# What Does This Nucleotidyltransferase Domain Want from a Minibinder?

What is the target? It is a polymerase nucleotidyl transferase domain-containing protein from Synechococcales, possibly one domain of a longer chain. Its sequence is: MTSIPPPLVTREALRAFTQRLVEHLAPQKVILFGSQARGRARWDSDADILVVMPFEGSSFEQRLTMLQVGASSFPVDLLLCRPEAAAQRYDWGDPFIREALDHGEVLHG

What is the binder? It is an 86-residue minibinder, and the design that serves as the first lead reads: MIIKEIKVPLQNAKELEEYLKKVPGLSPKIIEEIIKDVKSVLEFEEKTGKTLFFRMDISDPLEDKHFIYLKFEGDYVKVEIFEKKQ

Structure prediction before any mutation:
Amino acid sequence: MTSIPPPLVTREALRAFTQRLVEHLAPQKVILFGSQARGRARWDSDADILVVMPFEGSSFEQRLTMLQVGASSFPVDLLLCRPEAAAQRYDWGDPFIREALDHGEVLHG
Amino acid sequence: MIIKEIKVPLQNAKELEEYLKKVPGLSPKIIEEIIKDVKSVLEFEEKTGKTLFFRMDISDPLEDKHFIYLKFEGDYVKVEIFEKKQ
């Protein structure tokens, strides 16, 4: 294992988190973005993750389900977006969707 | 473009509501939704002892000119408001 300064989030942890989401929720895409994807993460950096998937009902409850299913031991800044909304938000200039789609690292999809 | 950023302690929903009412073009329906979600996160954290870190969108795209995100940072919530392009 590496010593200081390690990234707060390892690729093994990201892979495990993503696999749990895939197994339980079947997302269309899971994309790492932000500082972790750009290689500028510090020991206290969150993992910025975009999940693109269809879902019914409350976005809020779906997000709680995703956090519990992923069971991460690291801080996750989790964005959830329906596929049709992702395209529209990109066109409208959503800064988080654009960062994820333009510069993110695809973990699944 | 970001037009407003509001950060308050998670327990201060009344203060947050007062700030949100001052944002031009932000509908009362959206403000109610924001406050409901903040209180739901607070209740979850109080019941489970866990702190939540995540960002979620709040918006009805039909009539609002904004992207609105809530970012939960444990003891704080940040409301991030951006203008949509046309």
């Amino acid at each position: 294992m590496t010593s200081i300064p390690p990234p707060l989030v390892t690729r093994e942890a990201l892979r495990a988190f993503t696999q749990r989401l895939v197994e339980h929720l079947a997302p269309q895409k899971v994309i790492l973005f932000g500082s972790q994807a750009r290689g500028r993460a510090r020991w206290d950096s969150d993992a910025d993750i975009l999940v693109v998937m269809p879902f019914e009902g409350s976005s809020f409850e779906q997000r709680l389900t995703m956090l519990q299913v992923g069971a991460s031991s690291f801080p996750v800044d989790l964005l959830l977006c329906r596929p049709e909304a992702a395209a529209q938000r990109y066109d409208w200039g959503d800064p988080f969707i654009r960062e994820a789609l333009d510069h993110g690292e695809v973990l699944h999809g | 473009m970001i037009i407003k950023e509001i950060k308050v302690p998670l327990q201060n929903a009344k203060e947050l509501e007062e700030y949100l009412k001052k944002v031009p073009g932000l509908s009362p329906k959206i403000i109610e939704e924001i406050i409901k979600d903040v209180k739901s996160v607070l209740e979850f954290e109080e019941k489970t002892g866990k702190t939540l870190f995540f960002r979620m969108d709040i918006s009805d795209p039909l009539e609002d000119k904004h992207f609105i995100y809530l970012k939960f940072e444990g003891d704080y919530v940040k409301v991030e408001i951006f203008e949509k392009k046309q």

Where do they meet? The site combines three surfaces of the target: a helix around Phe60, Arg63 and Leu64; a strand from Asp77 to Cys81; and a stretch from Gln88 to Arg98 that includes Arg89, Trp92, Asp94 and Phe96. It therefore offers greasy and aromatic patches, with several charges between them.

How far can the answers be trusted? Every structure and every binding effect described here is a computer prediction, and nothing has been measured in a laboratory.

Each candidate below changes the current lead, which is replaced only when a candidate is predicted to do better.

## 1. What happens with Arg55→Gly + Glu80→Ala + Lys85→Arg?

Predicted affinity stays about level, so the starting design remains the current lead. On binder strand 2, Arg55 forms a salt bridge with the target's Asp77 and lies against its Leu79 and Phe96. Gly55 gives all that up, but its backbone still hydrogen-bonds to Asp77 and now pairs with Leu78 too. That backbone bonding may make up for the missing side chain. Arg85 repeats the contacts of Lys85, and position 80 matters little to the interface in either form.

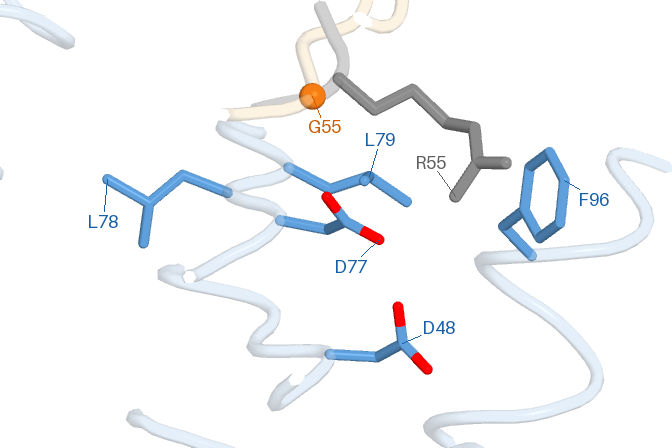
Close-up of Arg55→Gly with the target's Asp48, Asp77, Leu78, Leu79 and Phe96; the old side chain is gray, the new one orange and the target's residues blue. The close-ups each come from a single predicted structure, whose polar contacts are dashed; the text goes by what most predictions agree on, which may be fewer bonds.

## 2. What if the lead takes Leu52→His + Arg55→Asp + Phe67→Tyr?

This candidate is predicted to destabilize the complex severely, and the lead stays. The model finds no dependable placement for it, so its new contacts cannot be read. In the lead, Arg55 pairs with the target's Asp77, while Phe67 on strand 3 touches Arg89, Trp92 and Asp94. Asp55 would bring a negative charge towards Asp77, a plausible source of repulsion, but the three substitutions cannot be separated.

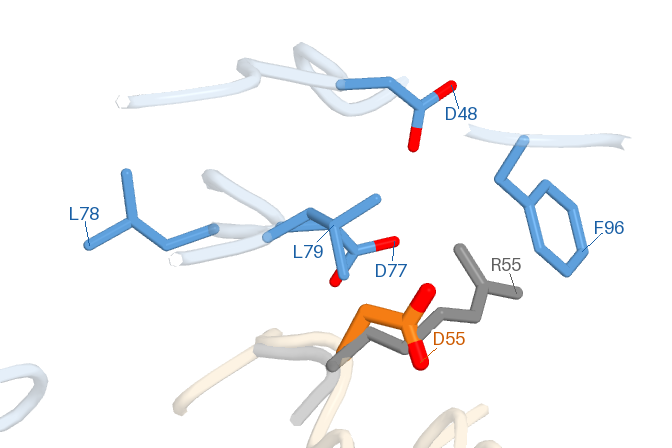
Close-up of Arg55→Asp with the target's Asp48, Asp77, Leu78, Leu79 and Phe96.

## 3. Can Leu52→Phe + Asp57→Asn + Glu80→Met improve the fit?

The modelled interaction is essentially unchanged, and the lead is kept. Asp57, on strand 2, forms salt bridges with the target's Arg63 and Arg89. Asn57 has no charge, yet it hydrogen-bonds to Arg63 and still touches Arg89, which may be why the swap costs so little. Phe52 settles against the target's Leu64 and Met80 against Phe96, but these extra contacts bring no predicted gain.

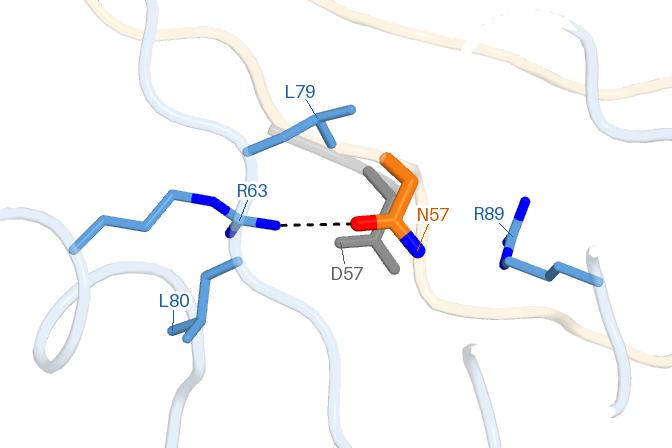
Close-up of Asp57→Asn with the target's Arg63, Leu79, Leu80 and Arg89.

## 4. How does the lead respond to Asp57→Arg + Pro61→Leu + Phe67→Tyr?

Predicted affinity falls steeply, and the lead stands. Again the model gives no trustworthy placement. Asp57 had faced two target arginines, Arg63 and Arg89, so Arg57 would set positive charge against positive charge; that is a likely problem, though not an isolated one. Pro61 and Phe67, which both touch the target's Trp92 in the lead, change at the same time.

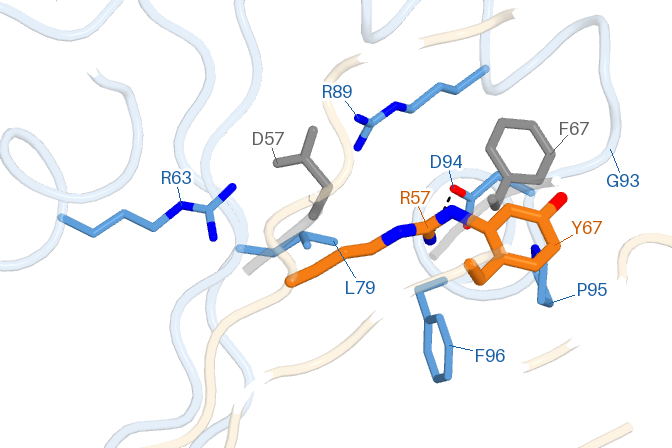
Close-up of Asp57→Arg and Phe67→Tyr with the target's Arg63, Leu79, Arg89, Gly93, Asp94, Pro95 and Phe96.

## 5. Do larger side chains help, as in Asp37→Trp + Val41→Trp + Lys85→Met?

The predicted strength hardly moves, and the lead is retained. On helix 2, Trp37 keeps its predecessor's contact with the target's Phe60, while Trp41 only grazes that residue. Met85 removes a positive charge that sat near the target's Arg98, yet keeps the backbone hydrogen bonds with Trp92. Those bonds do not depend on the side chain's charge, which may explain the tolerance at position 85.

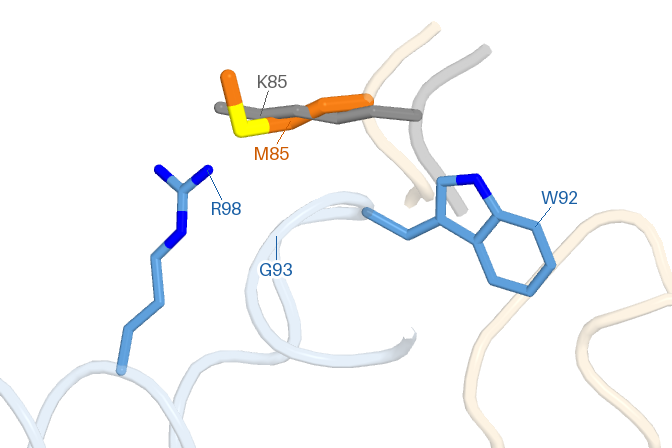
Close-up of Lys85→Met with the target's Trp92, Gly93 and Arg98.

## 6. What is the effect of Leu52→Thr + Phe67→Tyr + Phe82→Leu?

The modelled interaction gets weaker, and the lead is unchanged. No reliable placement emerges, so only the old contacts can be discussed. Phe67 touches the target's Arg89, Trp92 and Asp94, and Phe82 on strand 4 lies against Pro95 and Phe96. Leu82 is smaller and not aromatic, which may thin out that second patch, but any of the three substitutions could be responsible.

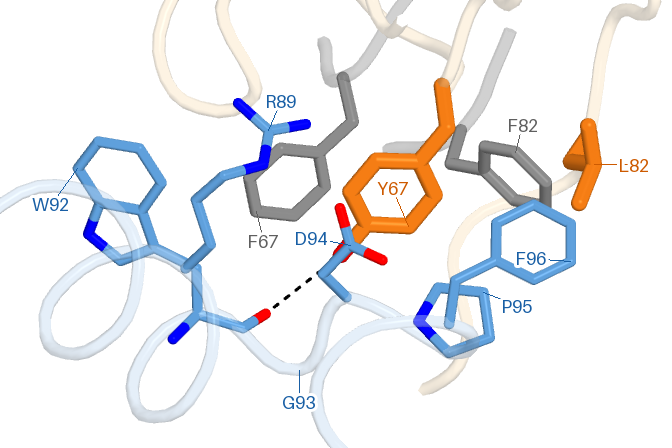
Close-up of Phe67→Tyr and Phe82→Leu with the target's Arg89, Trp92, Gly93, Asp94, Pro95 and Phe96.

## 7. Do Ser40→Ala + Phe53→Ile + Lys85→Arg change anything?

Very little: predicted affinity holds steady and the lead remains. Ala40 meets the target's Phe60 just as Ser40 did. Ile53 makes only slight contact, as Phe53 had. Arg85 preserves both the positive charge and the backbone bonds to the target's Trp92. With the contacts so nearly conserved, a flat result is unsurprising.

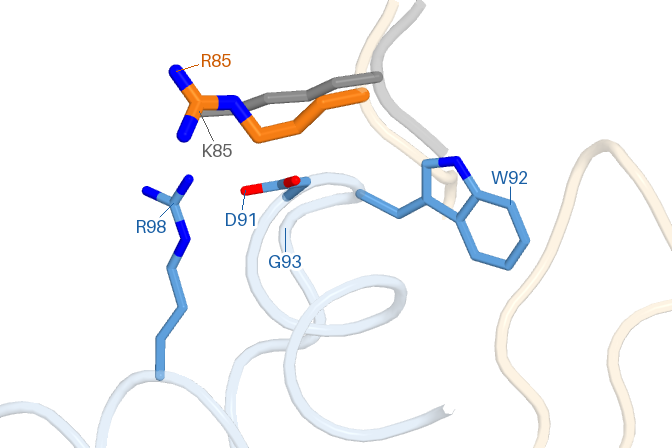
Close-up of Lys85→Arg with the target's Asp91, Trp92, Gly93 and Arg98.

## 8. What do Asp57→Leu + Asp60→Ser + Lys85→Glu do?

They are predicted to stabilize the complex by a large margin, and this candidate becomes the new lead. Leu57 gives up the salt bridges to the target's Arg63 and Arg89 but rests against Leu79, Cys81 and the side of Arg89. A greasy side chain probably suits Leu79 and Cys81 better than a charged one. Glu85 also gains a salt bridge with the target's Arg98, and Ser60 comes lightly into contact with Arg89 and Trp92. The gain belongs to the trio, since none was tested alone.

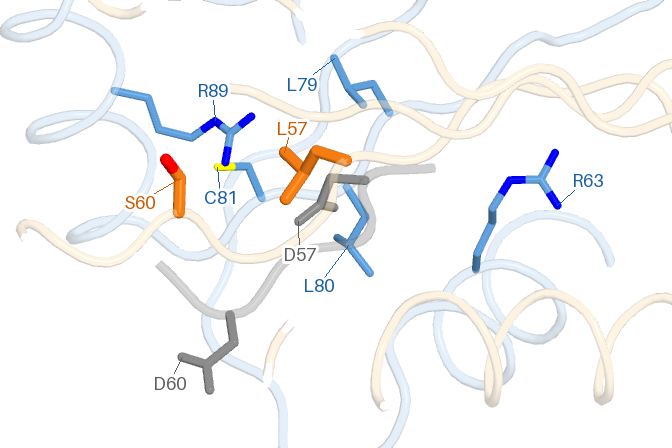
Close-up of Asp57→Leu and Asp60→Ser with the target's Arg63, Leu79, Leu80, Cys81 and Arg89.

## 9. Can the new lead accept Leu57→Pro + Ser60→Leu + Glu85→Leu?

Predicted affinity drops sharply, so the lead stays. Pro57 still touches the target's Leu79 but loses Cys81 and Arg89. Leu85 keeps the backbone bonds to Trp92 but not the salt bridge with Arg98. Proline is rigid and fits poorly within a strand, which may contribute, although the effects are not separated.

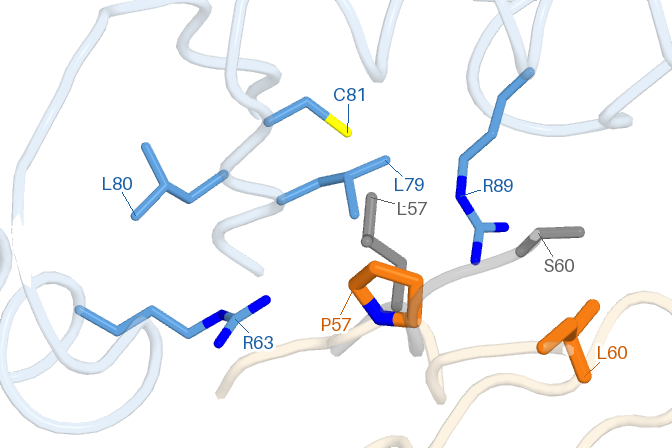
Close-up of Leu57→Pro and Ser60→Leu with the target's Arg63, Leu79, Leu80, Cys81 and Arg89.

## 10. What follows from Ser60→Ala + Phe67→His + Glu85→Asp?

A large predicted loss follows, and the lead is not replaced. The model cannot place this candidate dependably. In the lead, Phe67 touches the target's Arg89, Trp92, Gly93 and Asp94. His67 is smaller and more polar, so it may fill this partly aromatic spot less well. Asp85 keeps a negative charge on a shorter side chain, and its share of the loss is unknown.

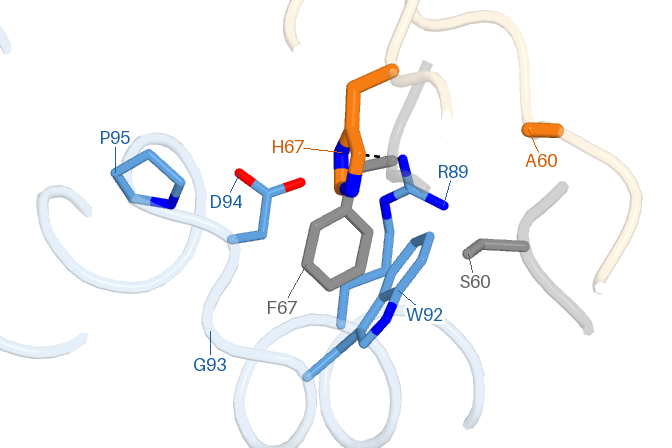
Close-up of Phe67→His and Ser60→Ala with the target's Arg89, Trp92, Gly93, Asp94 and Pro95.

## 11. How do Ser40→Glu + Phe44→Tyr + Ile58→Val perform?

The modelled interaction gets much stronger, and this candidate takes over as the lead. Glu40 still touches the target's Phe60 and adds a hydrogen bond to Ser58, a likely contributor even though the target's negatively charged Glu61 is close by. Tyr44 retains the contacts with Phe60 and Leu64, and the backbone of Val58 still bonds to Arg89. The three arrive together, so credit is shared.

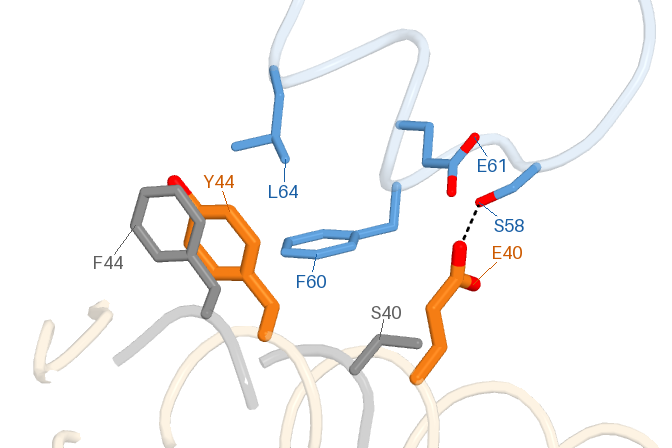
Close-up of Ser40→Glu and Phe44→Tyr with the target's Ser58, Phe60, Glu61 and Leu64.

## 12. Is there anything to gain from Ile68→Thr + Tyr69→Thr + Phe82→Tyr?

No clear gain or loss is predicted, and the lead continues. Thr69 keeps contact with the target's Phe96 but gives up Leu79 and Asp94, including a hydrogen bond to Asp94. Meanwhile, binder Arg55 gains contacts with Asp77 and Leu79, which may offset this. The backbone at position 68 still bonds to Arg89, and Tyr82 still meets Pro95.

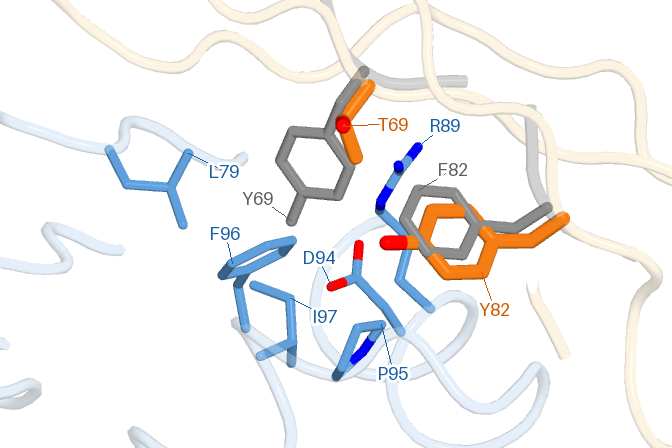
Close-up of Tyr69→Thr and Phe82→Tyr with the target's Leu79, Arg89, Asp94, Pro95, Phe96 and Ile97.

## 13. What if Glu40→Ala + Phe54→Met + Tyr69→Phe are combined?

This combination is predicted to destabilize the complex strongly, and the lead holds. Ala40 still touches the target's Phe60 but cannot keep the hydrogen bond to Ser58, which may be part of the cost. Met54 retains its contacts with Phe60 and Arg63. Phe69 loses the hydrogen bond to Asp94, but Thr69 lost it too without a predicted penalty, so that loss alone is a weak explanation.

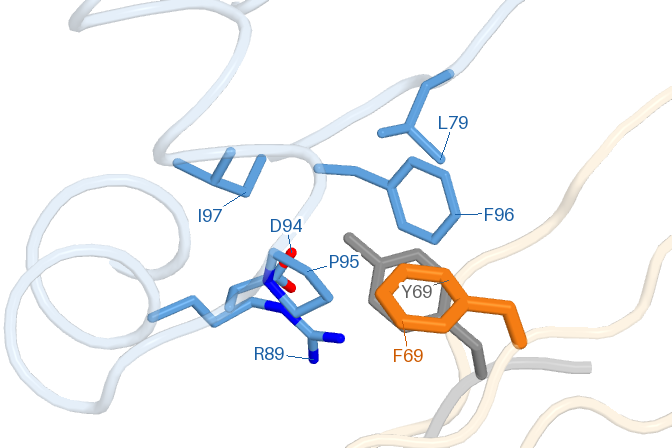
Close-up of Tyr69→Phe with the target's Leu79, Arg89, Asp94, Pro95, Phe96 and Ile97.

## 14. Do Ile34→Ala + Met56→Gln + Phe82→Tyr matter?

Not measurably in the model: predicted affinity is flat, and the lead stays. Position 34 has no lasting contact with the target before or after. Gln56, like Met56, makes only slight contact. Tyr82 stays against the target's Pro95, perhaps because it keeps the aromatic ring of Phe82.

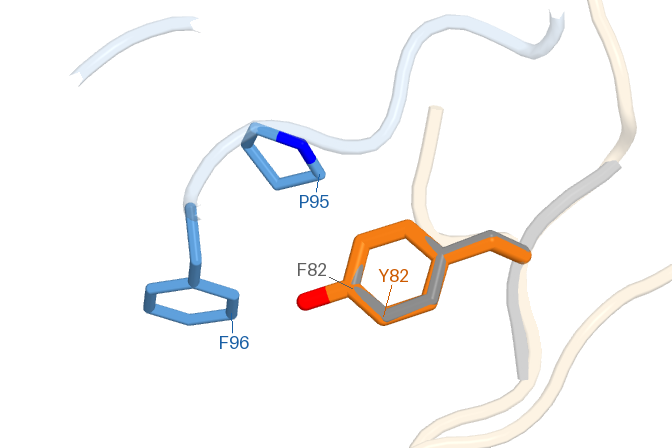
Close-up of Phe82→Tyr with the target's Pro95 and Phe96.

## 15. What becomes of the lead with Phe53→Trp + Lys84→Leu + Glu85→Gln?

Predicted affinity falls heavily, and the lead is kept. Gln85 loses all lasting contact with the target: the backbone bonds to Trp92 and the salt bridge with Arg98 both disappear. Leu84 moves from Trp92 to Gly93. Losing the backbone bonds is a reasonable suspect, but three substitutions changed together.

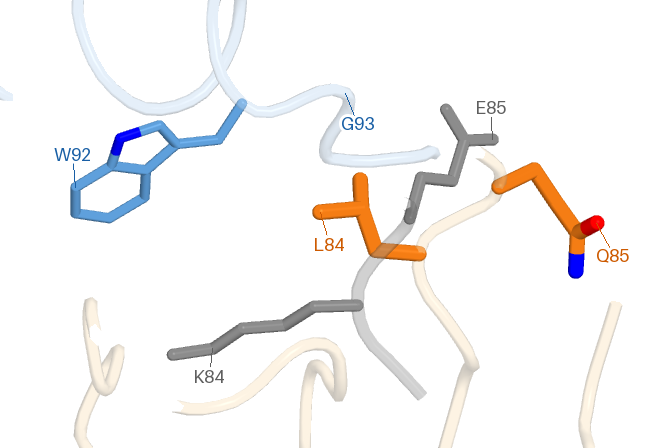
Close-up of Glu85→Gln and Lys84→Leu with the target's Trp92 and Gly93, the old binder laid onto the new pose.

## 16. How does the lead take Phe54→Ile + Leu57→Arg + Phe67→Ala?

Badly, according to the model: the interaction becomes far weaker, and the lead remains. The binder also shifts on the target. Arg57 leaves Leu79, Cys81 and Arg89 and only brushes Arg63, whose matching positive charge probably makes it a poor partner. Ala67 keeps Trp92 but drops Arg89, Asp94 and Pro95, so the blame may well be shared.

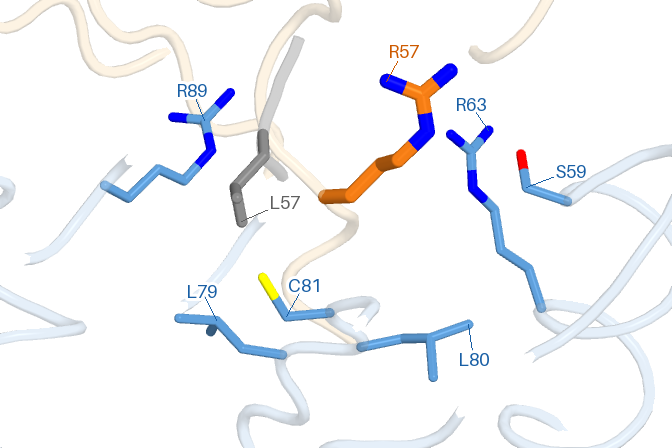
Close-up of Leu57→Arg with the target's Ser59, Arg63, Leu79, Leu80, Cys81 and Arg89.

## 17. Can bulk replace the lead's contacts in Glu40→Trp + Met56→Ile + Leu57→Trp?

The complex is predicted to be much less stable, and the lead stands. Trp57 does form hydrogen bonds, from its backbone to the target's Arg63 and from its side chain to the backbone of Leu80, but it loses Leu79 and Cys81. Trp40 touches Phe60 and Leu64 without the bond to Ser58. Tryptophan may simply be too large at position 57, though the trio leaves this open.

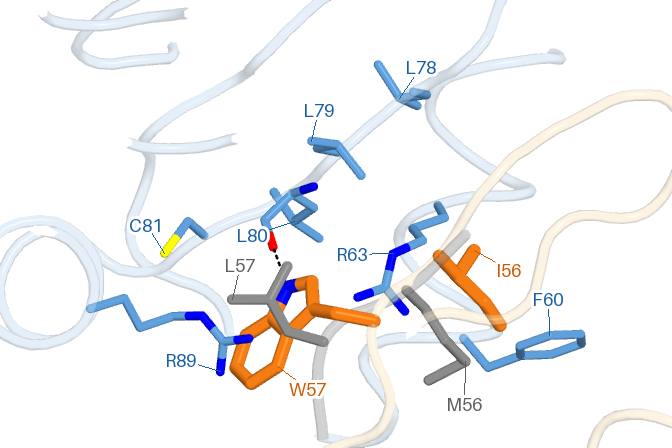
Close-up of Leu57→Trp and Met56→Ile with the target's Phe60, Arg63, Leu78, Leu79, Leu80, Cys81 and Arg89.

## 18. What do Ile68→Thr + Tyr69→Thr + Glu85→Lys change?

Predicted affinity is nearly the same, and the lead is not displaced. Lys85 swaps a salt bridge with the target's Arg98 for a nearby like charge, yet keeps the backbone bonds to Trp92. Those bonds may matter more than the charge here. Thr69 again keeps only Phe96, while Arg55 picks up Asp77 and Leu79.

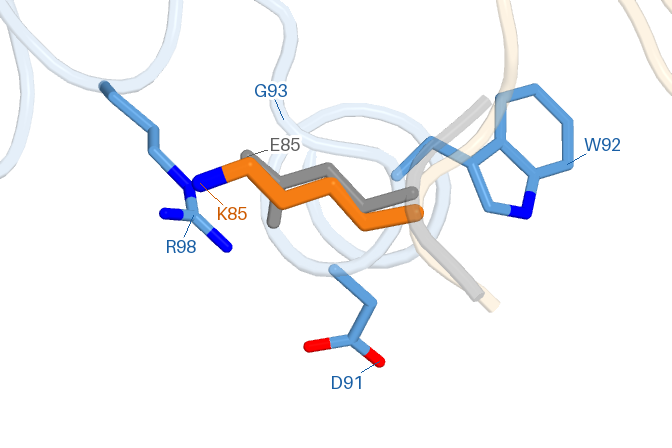
Close-up of Glu85→Lys with the target's Asp91, Trp92, Gly93 and Arg98.

## Which design comes out on top?

The best prediction belongs to the candidate with Ser40→Glu + Phe44→Tyr + Ile58→Val, built on Asp57→Leu + Asp60→Ser + Lys85→Glu. It is expected to bind far more strongly than the starting design, and its sequence is: MIIKEIKVPLQNAKELEEYLKKVPGLSPKIIEEIIKDVKEVLEYEEKTGKTLFFRMLVSSPLEDKHFIYLKFEGDYVKVEIFEKEQ

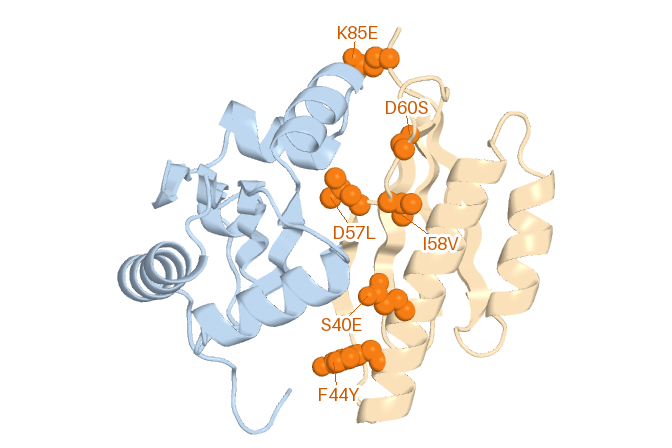
The whole final complex, with the target pale blue, the binder pale orange and the side chains that differ from the start shown as orange spheres.

## What does this target want from a binder?

The predictions favor a medium-sized greasy residue at binder position 57, facing the target's Leu79 and Cys81. Leucine arrives with a large gain, whereas proline, arginine and tryptophan each appear in candidates that fall far behind.

At position 40, they favor glutamate, which can reach Ser58 while touching Phe60. Alanine and tryptophan there accompany large losses, although other positions changed too. At position 67, phenylalanine is the safest choice beside Arg89 and Trp92: tyrosine, histidine and alanine occur only in weaker candidates, never alone.

Position 85 seems to need its backbone bonds to Trp92 more than any particular charge. Lysine and glutamate perform alike in the final setting, while glutamine, which loses those bonds, comes with a steep fall. Keeping the bonds is not sufficient, however, as the candidate with Leu85 and Pro57 shows.

Other places are more forgiving. Position 69 accepts threonine, and position 82 accepts tyrosine against Pro95. Position 55 tolerates glycine in the starting design, but aspartate near the target's Asp77 looks risky. Above all, the predictions advise against placing positive charge at position 57, near Arg63 and Arg89.